The target is the NIF system FeS cluster assembly NifU C-terminal domain-containing protein from Mycobacteriaceae, a relative of proteins that help build iron-sulfur clusters.

Target sequence: MSIPPLHPESTGDPRELRWATGARQLPDRPPQLTALIDEGVLERIRIGPGEARTWLADDRSWAVDGPRVRSALFDALSSLDDSADLGDDELRLRIEEILRRDVAPVADSHGGAVAVHSVHDGVLTVTLAGACHGCSAGERTMSDLVARAVQARYPQIREVRAAKPRRTWLTLSRRRDWHPRQPGSG

The binder is a minibinder, a small helical protein of 63 residues. Starting binder sequence: SKKEAEKLEKELKKRVKKFPPKSDDDVFARNDGIQLIRRYKKSPGDFDELMAEVMKDLIKKLQ

Backbone model:
Amino acid sequence: MSIPPLHPESTGDPRELRWATGARQLPDRPPQLTALIDEGVLERIRIGPGEARTWLADDRSWAVDGPRVRSALFDALSSLDDSADLGDDELRLRIEEILRRDVAPVADSHGGAVAVHSVHDGVLTVTLAGACHGCSAGERTMSDLVARAVQARYPQIREVRAAKPRRTWLTLSRRRDWHPRQPGSG
Amino acid sequence: SKKEAEKLEKELKKRVKKFPPKSDDDVFARNDGIQLIRRYKKSPGDFDELMAEVMKDLIKKLQ
């Protein structure tokens, strides 16, 4: 099922554009749009049945930022289709890519590692290894980072848990470079 | 100049009023035009070369 062609419609307020989003129900705070609020592109949003209403921040231009708003809406709707059609196995593969891209660099910089243990019924379980393992503050920080990165794309993941490793992370990533040099070493 | 500002505002107002948007970019430009007209009316003394350039650009886009 394709995403509707997200055409902006004017209202009586030139800072506002309204977008027809089709039959799929967006969440009240899609992370792709709240990111634009955090950045200062949008002042606020309002999600309703079949529509998204967006208000530009005071110092912004639709000609400059309108395509970004449309793209964020498209991504939010695409995420719902992907989520609705994805079984746990496919969702696991998608989450593994997010962790590799957005989380692993942070974990590596702290001498640690993160891996997906399981995905089941909206619960993501991860294995933490290295410097992130065995320290309650480090585990909480990594779990929060994982939750933020994953839930931004897959809001159907409602909970992130840390599991006790059944094996060392070295067994999961058996390679010659499994103990990389510290950041900043030449 | 003050005369240039009045001419540009009048032209932009005409274009916004008569322009039927045919694309998303047209809707973006039309909304920006309305915003800029309102900003000029609120503070005409703040008119400068940057505002003139933006008005001219919007007038071109709303042809």

Every structure and every effect on binding described here is computed by a structure prediction model scoring the interface; nothing is measured.

The binder meets the target mainly through its second helix. The target's side of the site has three parts: a loop containing H7, P8, S10 and P14; a strand with E16, L17 and W19; and a stretch running from S61 into a helix that carries W62, A63, G66, P67 and R70. On the binder, F28 sits in the middle, against P8, L17, W19, W62, G66 and P67. Around it, D24 hydrogen-bonds to H7, packs on P8 and forms a salt bridge with R70, while V27 also rests on P8. N31 hydrogen-bonds to S10 and to the backbone of P14 and E16, and packs on P14 and W62. D32 hydrogen-bonds to the backbone of W62 and A63 and packs on S61 and W62. I34, Q35 and R38 all lie against P14.

We call the best design so far the template. Each new design is the template plus one or two swaps, and it replaces the template only if it is predicted to bind better.

The first design combines F28M and N31S. F28 is the central aromatic residue, and N31 is the polar residue bonded to S10 and to the backbone of P14 and E16. The F28M/N31S variant's affinity for the target is estimated to be far lower than that of the template, which therefore stays as it is. M28 still reaches P8, W19, W62 and G66 but loses L17 and P67, and S31 keeps only W62. A likely reason is that the smaller serine cannot replace asparagine's hydrogen bonds, though the pair does not tell us how much each swap costs.

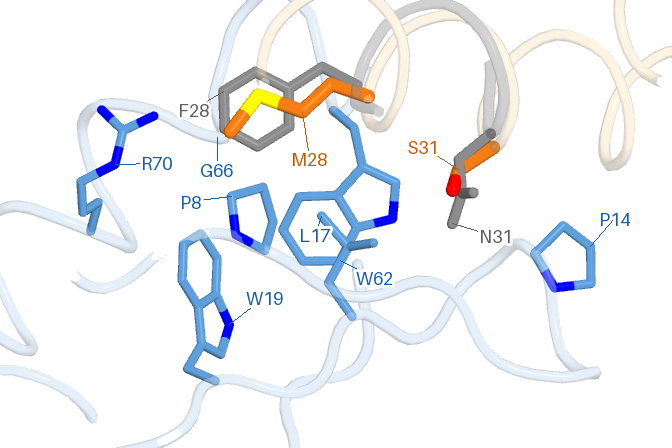
Close-up of F28M and N31S near P8, P14, L17, W19, W62, G66 and R70, with old side chains gray, new ones orange and target residues blue. Only one of the repeated predictions is pictured each time, with dashes for its possible hydrogen bonds; the discussion ignores those that don't recur across predictions.

The next design has N31S again, now with R38E. R38 lies against P14, one helical turn from Q35. Once N31S and R38E are introduced, the binder becomes a much weaker binder by prediction, and the template is kept. The model finds no binding arrangement it trusts, so there are no new contacts to compare. Serine's shorter side chain probably hurts here too, but R38E also reverses a charge, and the two effects cannot be separated.

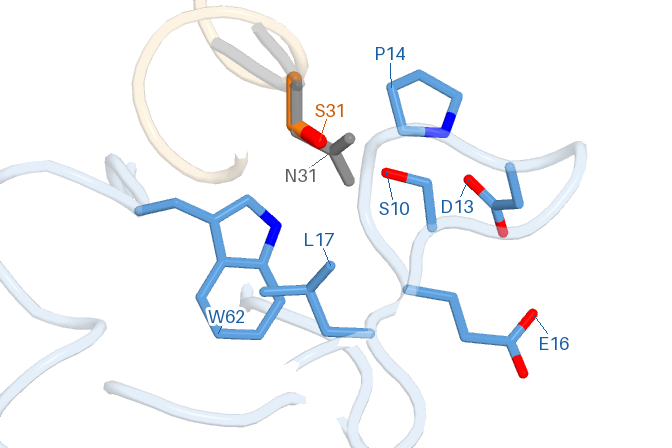
N31S laid onto the earlier design's pose, with target residues S10, D13, P14, E16, L17 and W62.

Now take V27A with K61Y. V27 packs on P8, while K61, on the third helix, only grazes A63. The V27A/K61Y variant shows greatly reduced predicted binding to the target, and the template does not change. Again the model offers no dependable pose. Alanine is smaller than valine and probably covers less of P8, but that is a modest loss beside so large a drop, and the share owed to K61Y is unknown.

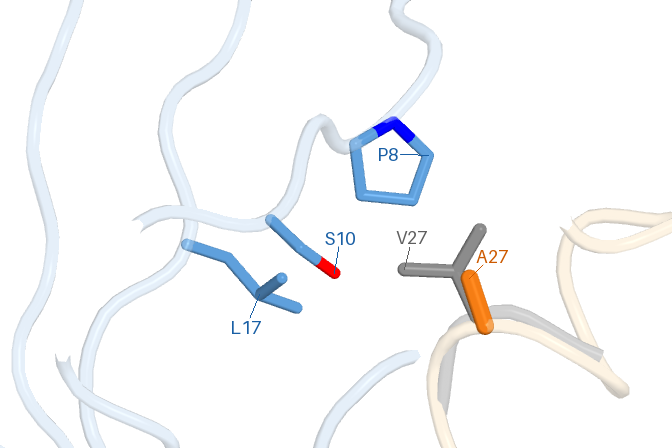
V27A laid onto the earlier design's pose, with target residues P8, S10 and L17.

The next design carries a single swap, F28V, at the residue that touches P8, L17, W19, W62, G66 and P67. As far as binding the target goes, F28V is predicted to be strongly detrimental, and the template stays. No reliable pose comes back. Because the swap is alone, the loss belongs to it: valine is hydrophobic, but it is smaller than phenylalanine and has no aromatic ring, so it probably fills this pocket poorly.

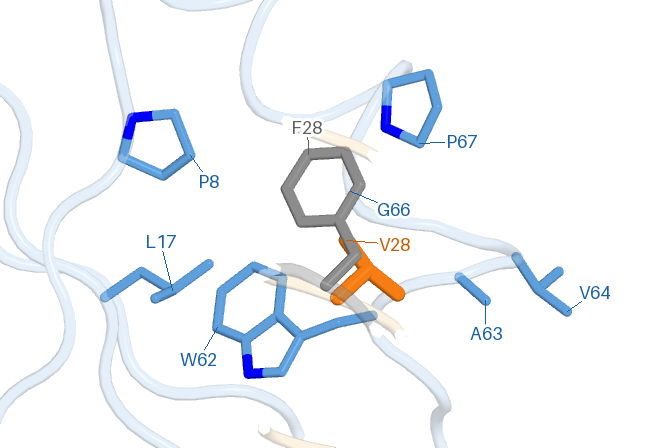
F28V laid onto the earlier design's pose, with target residues P8, L17, W62, A63, V64, G66 and P67.

D24S and K61W come together next. D24 bonds to H7, packs on P8 and pairs with the positive charge of R70; K61 is the lysine that brushes A63. Judged against the template, the D24S/K61W variant's predicted hold on the target is far looser, so neither swap is carried forward. The model has no trustworthy placement for it. Serine has no charge to offer R70, which may account for part of the loss, but K61W could contribute as well.

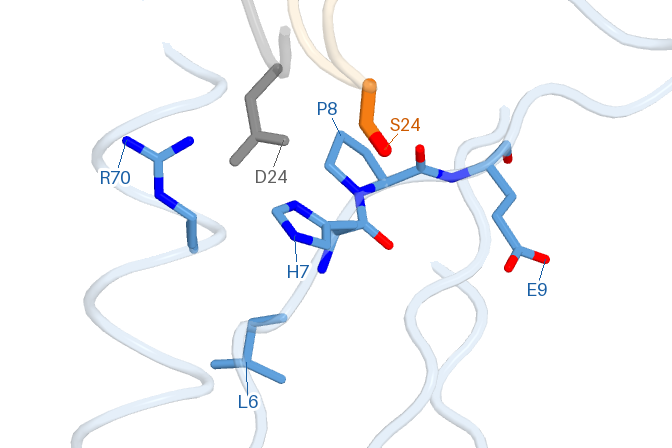
D24S laid onto the earlier design's pose, with target residues L6, H7, P8, E9 and R70.

N31Q and I34V form the next pair. Glutamine has the same amide group as asparagine on a longer chain, and valine is a slightly smaller version of the isoleucine that packs on P14. The N31Q/I34V variant's affinity for the target is estimated to be lower than that of the template, a plain loss rather than a large one, and the template remains. Q31 packs on S10, P14, L17 and W62 and hydrogen-bonds to the backbone of D13, P14 and E16, but its bond to S10 is gone. V34 still touches P14. The contacts look almost as rich as before, so they do not really explain the loss.

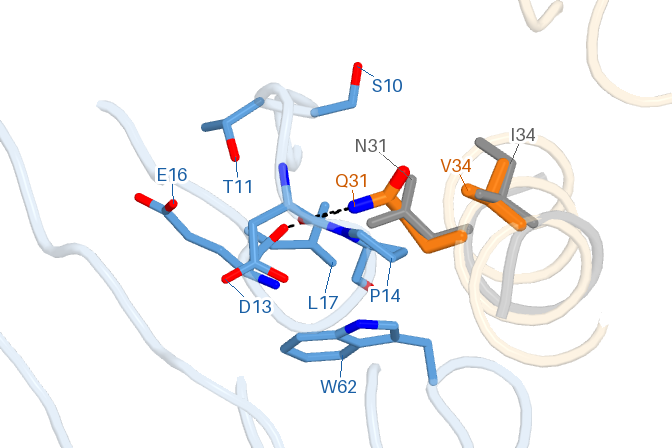
Close-up of N31Q and I34V, with target residues S10, T11, D13, P14, E16, L17 and W62.

Position 28 returns with F28Y, a single swap that keeps the aromatic ring and adds a hydroxyl group. Once F28Y is introduced, the binder becomes a tighter binder by prediction, and this design is the new template. Y28 keeps every contact F28 had, adds A63, and hydrogen-bonds to the backbone of G66. The likely reason is that the hydroxyl gains a polar partner at no cost to the packing.

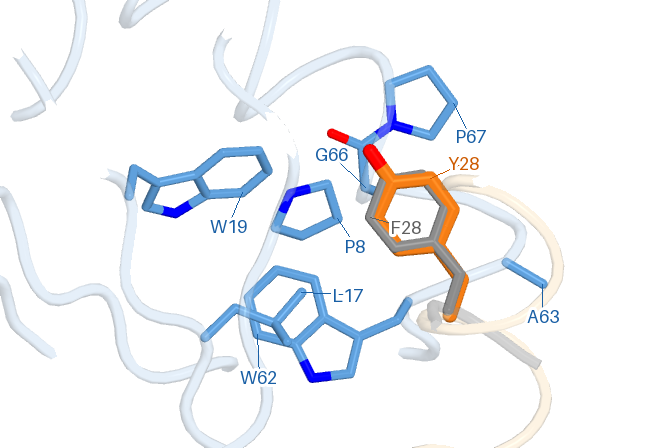
Close-up of F28Y, with target residues P8, L17, W19, W62, A63, G66 and P67.

With Y28 in place, the next design adds D32F and Q35I. D32 hydrogen-bonds to the backbone of W62 and A63 and packs on S61 and W62; Q35 now touches both P14 and R15. The D32F/Q35I variant shows greatly reduced predicted binding to the target, and the Y28 template stands. There is no confident pose to read. Phenylalanine cannot make the hydrogen bonds that D32 makes, which probably matters, but Q35I is not tested separately.

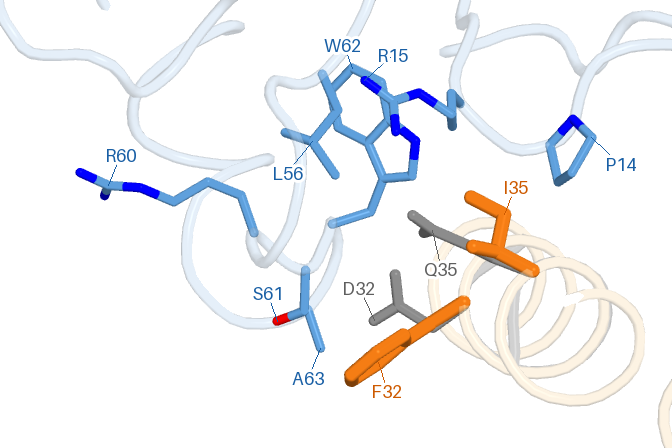
D32F and Q35I laid onto the earlier design's pose, with target residues P14, R15, L56, R60, S61, W62 and A63.

Q35E comes alone. It puts a negative charge where a neutral glutamine touches P14 and R15, and R15 is positive. As far as binding the target goes, Q35E is predicted to be strongly detrimental, so Q35 stays in the template. The binder shifts on the target, E35 touches only P14, and R38 loses its own contact with P14. Opposite charges close together need not form a salt bridge, and none appears here; the contacts show what is lost but not why the binder moves.

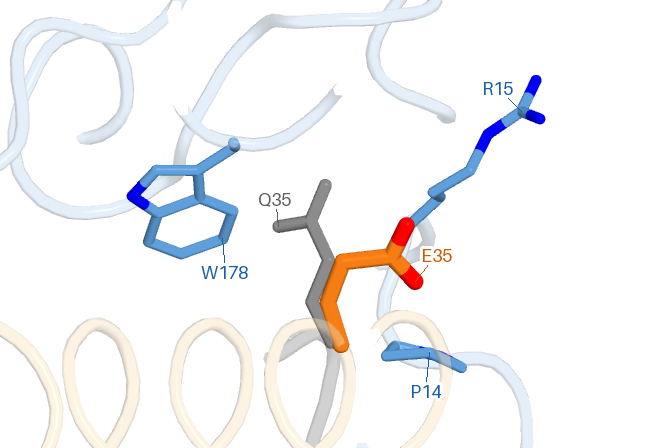
Q35E, with the old binder laid onto the new pose and target residues P14, R15 and W178.

Next come Y28F, which takes the hydroxyl away again, and R38N, which shortens the residue lying against P14. Judged against the template, the Y28F/R38N variant's predicted hold on the target is far looser, and both Y28 and R38 are kept. The pose shifts, F28 loses P8, A63 and the bond to G66, N38 has no steady contact, and D24 loses its bond to H7. Y28F alone would simply restore the starting design, which trails this template by less, so R38N probably adds to the damage.

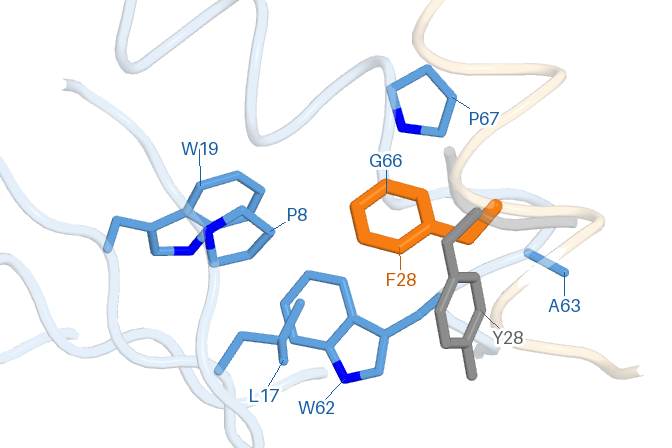
Y28F, with the old binder laid onto the new pose and target residues P8, L17, W19, W62, A63, G66 and P67.

Q35F and L50H follow. Q35 touches P14 and R15, while L50, on the third helix, has no steady contact with the target. The Q35F/L50H variant's affinity for the target is estimated to be higher than that of the template, and both swaps carry forward. F35 touches the same two residues, H50 still touches nothing on the target, and a salt bridge between the binder's R39 and the target's D59 disappears. An aromatic ring probably suits the proline surface better than glutamine does, but the swaps arrive together, so the gain cannot be credited to F35 alone.

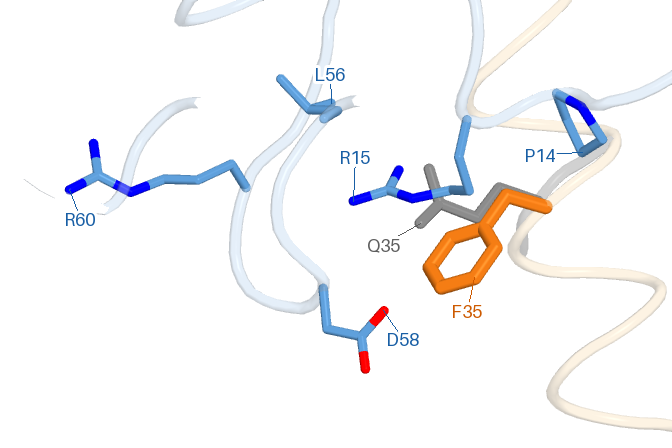
Close-up of Q35F, with target residues P14, R15, L56, D58 and R60.

On this template, with Y28, F35 and H50, the next design makes D32N and R38E. D32 bonds to the backbone of W62 and A63; R38 now hydrogen-bonds to the backbone of G12 as well as packing on P14. Once D32N and R38E are introduced, the binder becomes a much weaker binder by prediction, and the template holds. N32 bonds to S61 but loses W62 and A63, and E38 keeps P14 but loses G12. Asparagine is about the size of aspartate but has no charge, which may be why the old bonds are not kept.

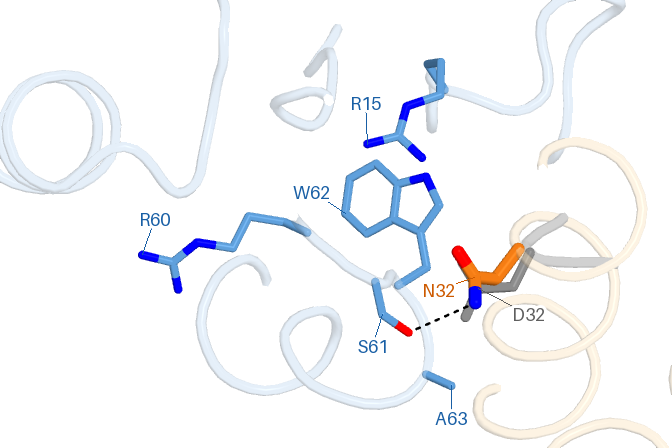
Close-up of D32N, with target residues R15, R60, S61, W62 and A63.

D32G removes the side chain at position 32 altogether, and it comes with R39H, at a residue that now has no steady contact with the target. The D32G/R39H variant shows greatly reduced predicted binding to the target, so the template is unchanged. The model gives no dependable contacts. Glycine has no side chain to bond to W62 and A63, which is the likelier source of the loss, though R39H is not ruled out.

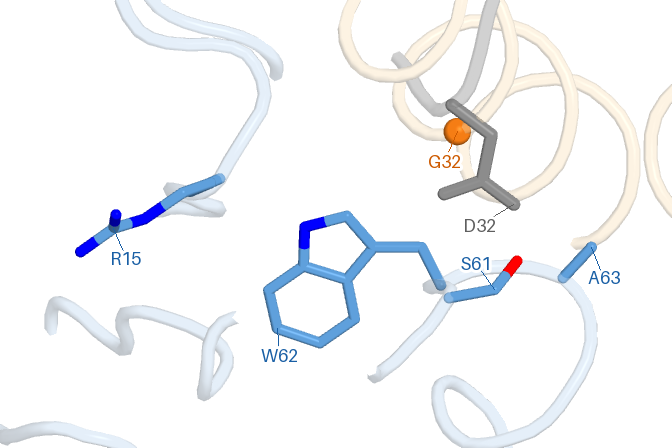
Close-up of D32G, with target residues R15, S61, W62 and A63.

N31E and F35M are next. The first replaces the amide that serves S10, P14 and E16 with a negatively charged acid; the second replaces the aromatic ring on P14 and R15 with a flexible hydrophobic chain. As far as binding the target goes, the N31E/F35M pair is predicted to be strongly detrimental, and N31 and F35 stay. No pose is reliable enough to interpret. A negative charge so near the target's E16 is probably unwelcome, but the cost of F35M remains unknown.

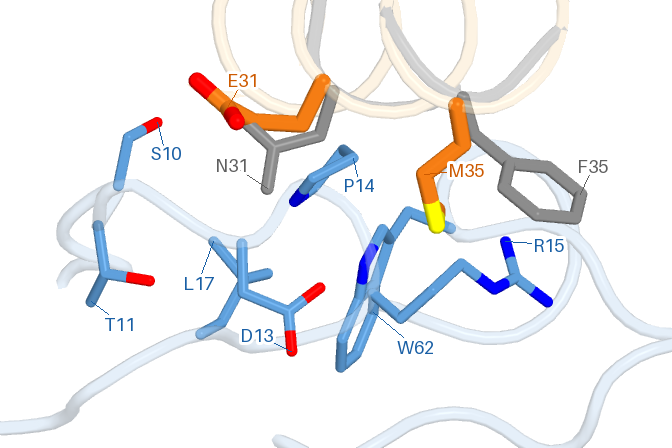
N31E and F35M laid onto the earlier design's pose, with target residues S10, T11, D13, P14, R15, L17 and W62.

The next design pairs D24I with D32E. D24 hydrogen-bonds to H7 and packs on H7 and P8; D32E keeps the negative charge but lengthens the chain. Judged against the template, the D24I/D32E variant's predicted hold on the target is looser, by a plain margin, and the template stays. I24 packs on P8 and R70 but no longer touches H7. E32 gains a salt bridge with R15 and keeps S61 and the backbone of W62, yet loses A63, and Y28 loses P8. Isoleucine cannot hydrogen-bond to H7 through its side chain, which may explain part of the loss.

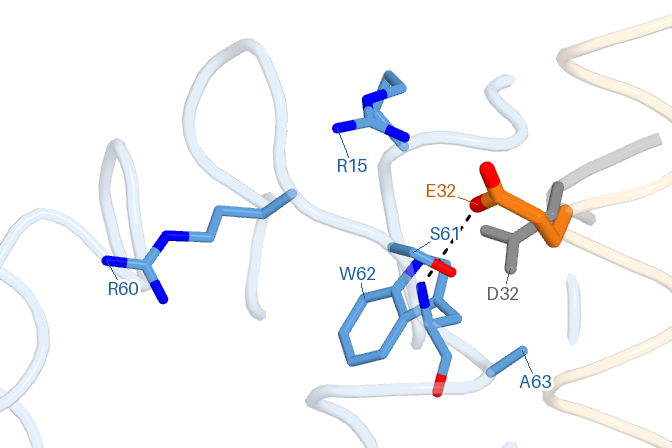
Close-up of D32E, with target residues R15, R60, S61, W62 and A63.

The last design combines D24Y and R38T. D24 holds H7 and P8, and R38 holds the backbone of G12 and P14. The D24Y/R38T variant's affinity for the target is estimated to be far lower than that of the template, so neither swap is kept. With no trusted pose, the contacts cannot explain the result. Tyrosine is much bulkier than aspartate and has no negative charge, while threonine is shorter than arginine and lacks its positive charge; either change could matter.

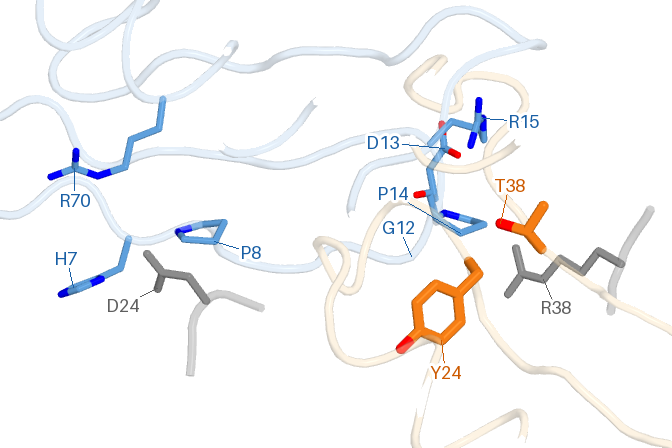
D24Y and R38T laid onto the earlier design's pose, with target residues H7, P8, G12, D13, P14, R15 and R70.

The best design overall is therefore the template with F28Y, Q35F and L50H, and it is predicted to bind far better than the starting design. Final binder sequence: SKKEAEKLEKELKKRVKKFPPKSDDDVYARNDGIFLIRRYKKSPGDFDEHMAEVMKDLIKKLQ

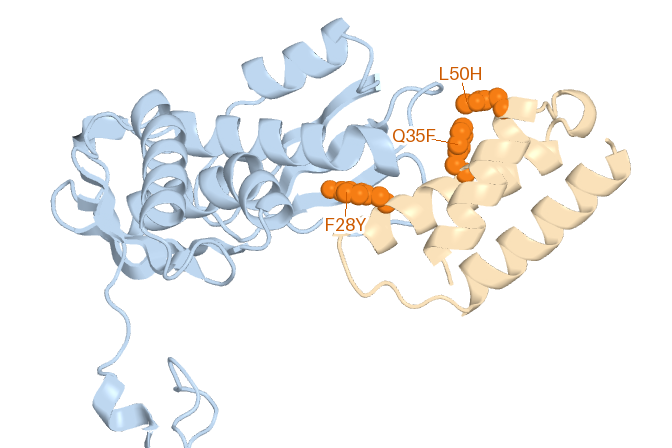
The whole final complex, with the target pale blue, the binder pale orange and the side chains that differ from the start shown as orange spheres.

What does this target want from a binder? The predictions favor a large aromatic residue at position 28, set among P8, L17, W19, W62, G66 and P67. Tyrosine does better than phenylalanine, and valine fails badly, each in a single-swap comparison. At position 35, against P14 and R15, they favor an aromatic residue and speak clearly against glutamate; the case for phenylalanine is softer because it arrives with L50H.

The polar positions are best left alone. N31, which serves S10, P14 and E16, does worse as serine, glutamine or glutamate. D32, which holds the backbone of W62 and A63, does worse as phenylalanine, asparagine, glycine or even glutamate, so charge alone does not seem to be enough. D24 beside H7 and P8 does worse as serine, isoleucine or tyrosine, and R38 beside G12 and P14 does worse as glutamate, asparagine or threonine. All of these swaps were made in pairs, so the pattern is consistent but the cost of each one is uncertain.

V27 on P8 and I34 on P14 call for hydrophobic side chains, and the predictions give no reason to make them smaller, though those swaps were paired too. The same caution applies to putting a large aromatic residue at K61. Above all, the predictions favor keeping the aromatic center and the polar residues around it together, and avoiding swaps that trade a matched hydrogen bond for bulk or for a misplaced charge.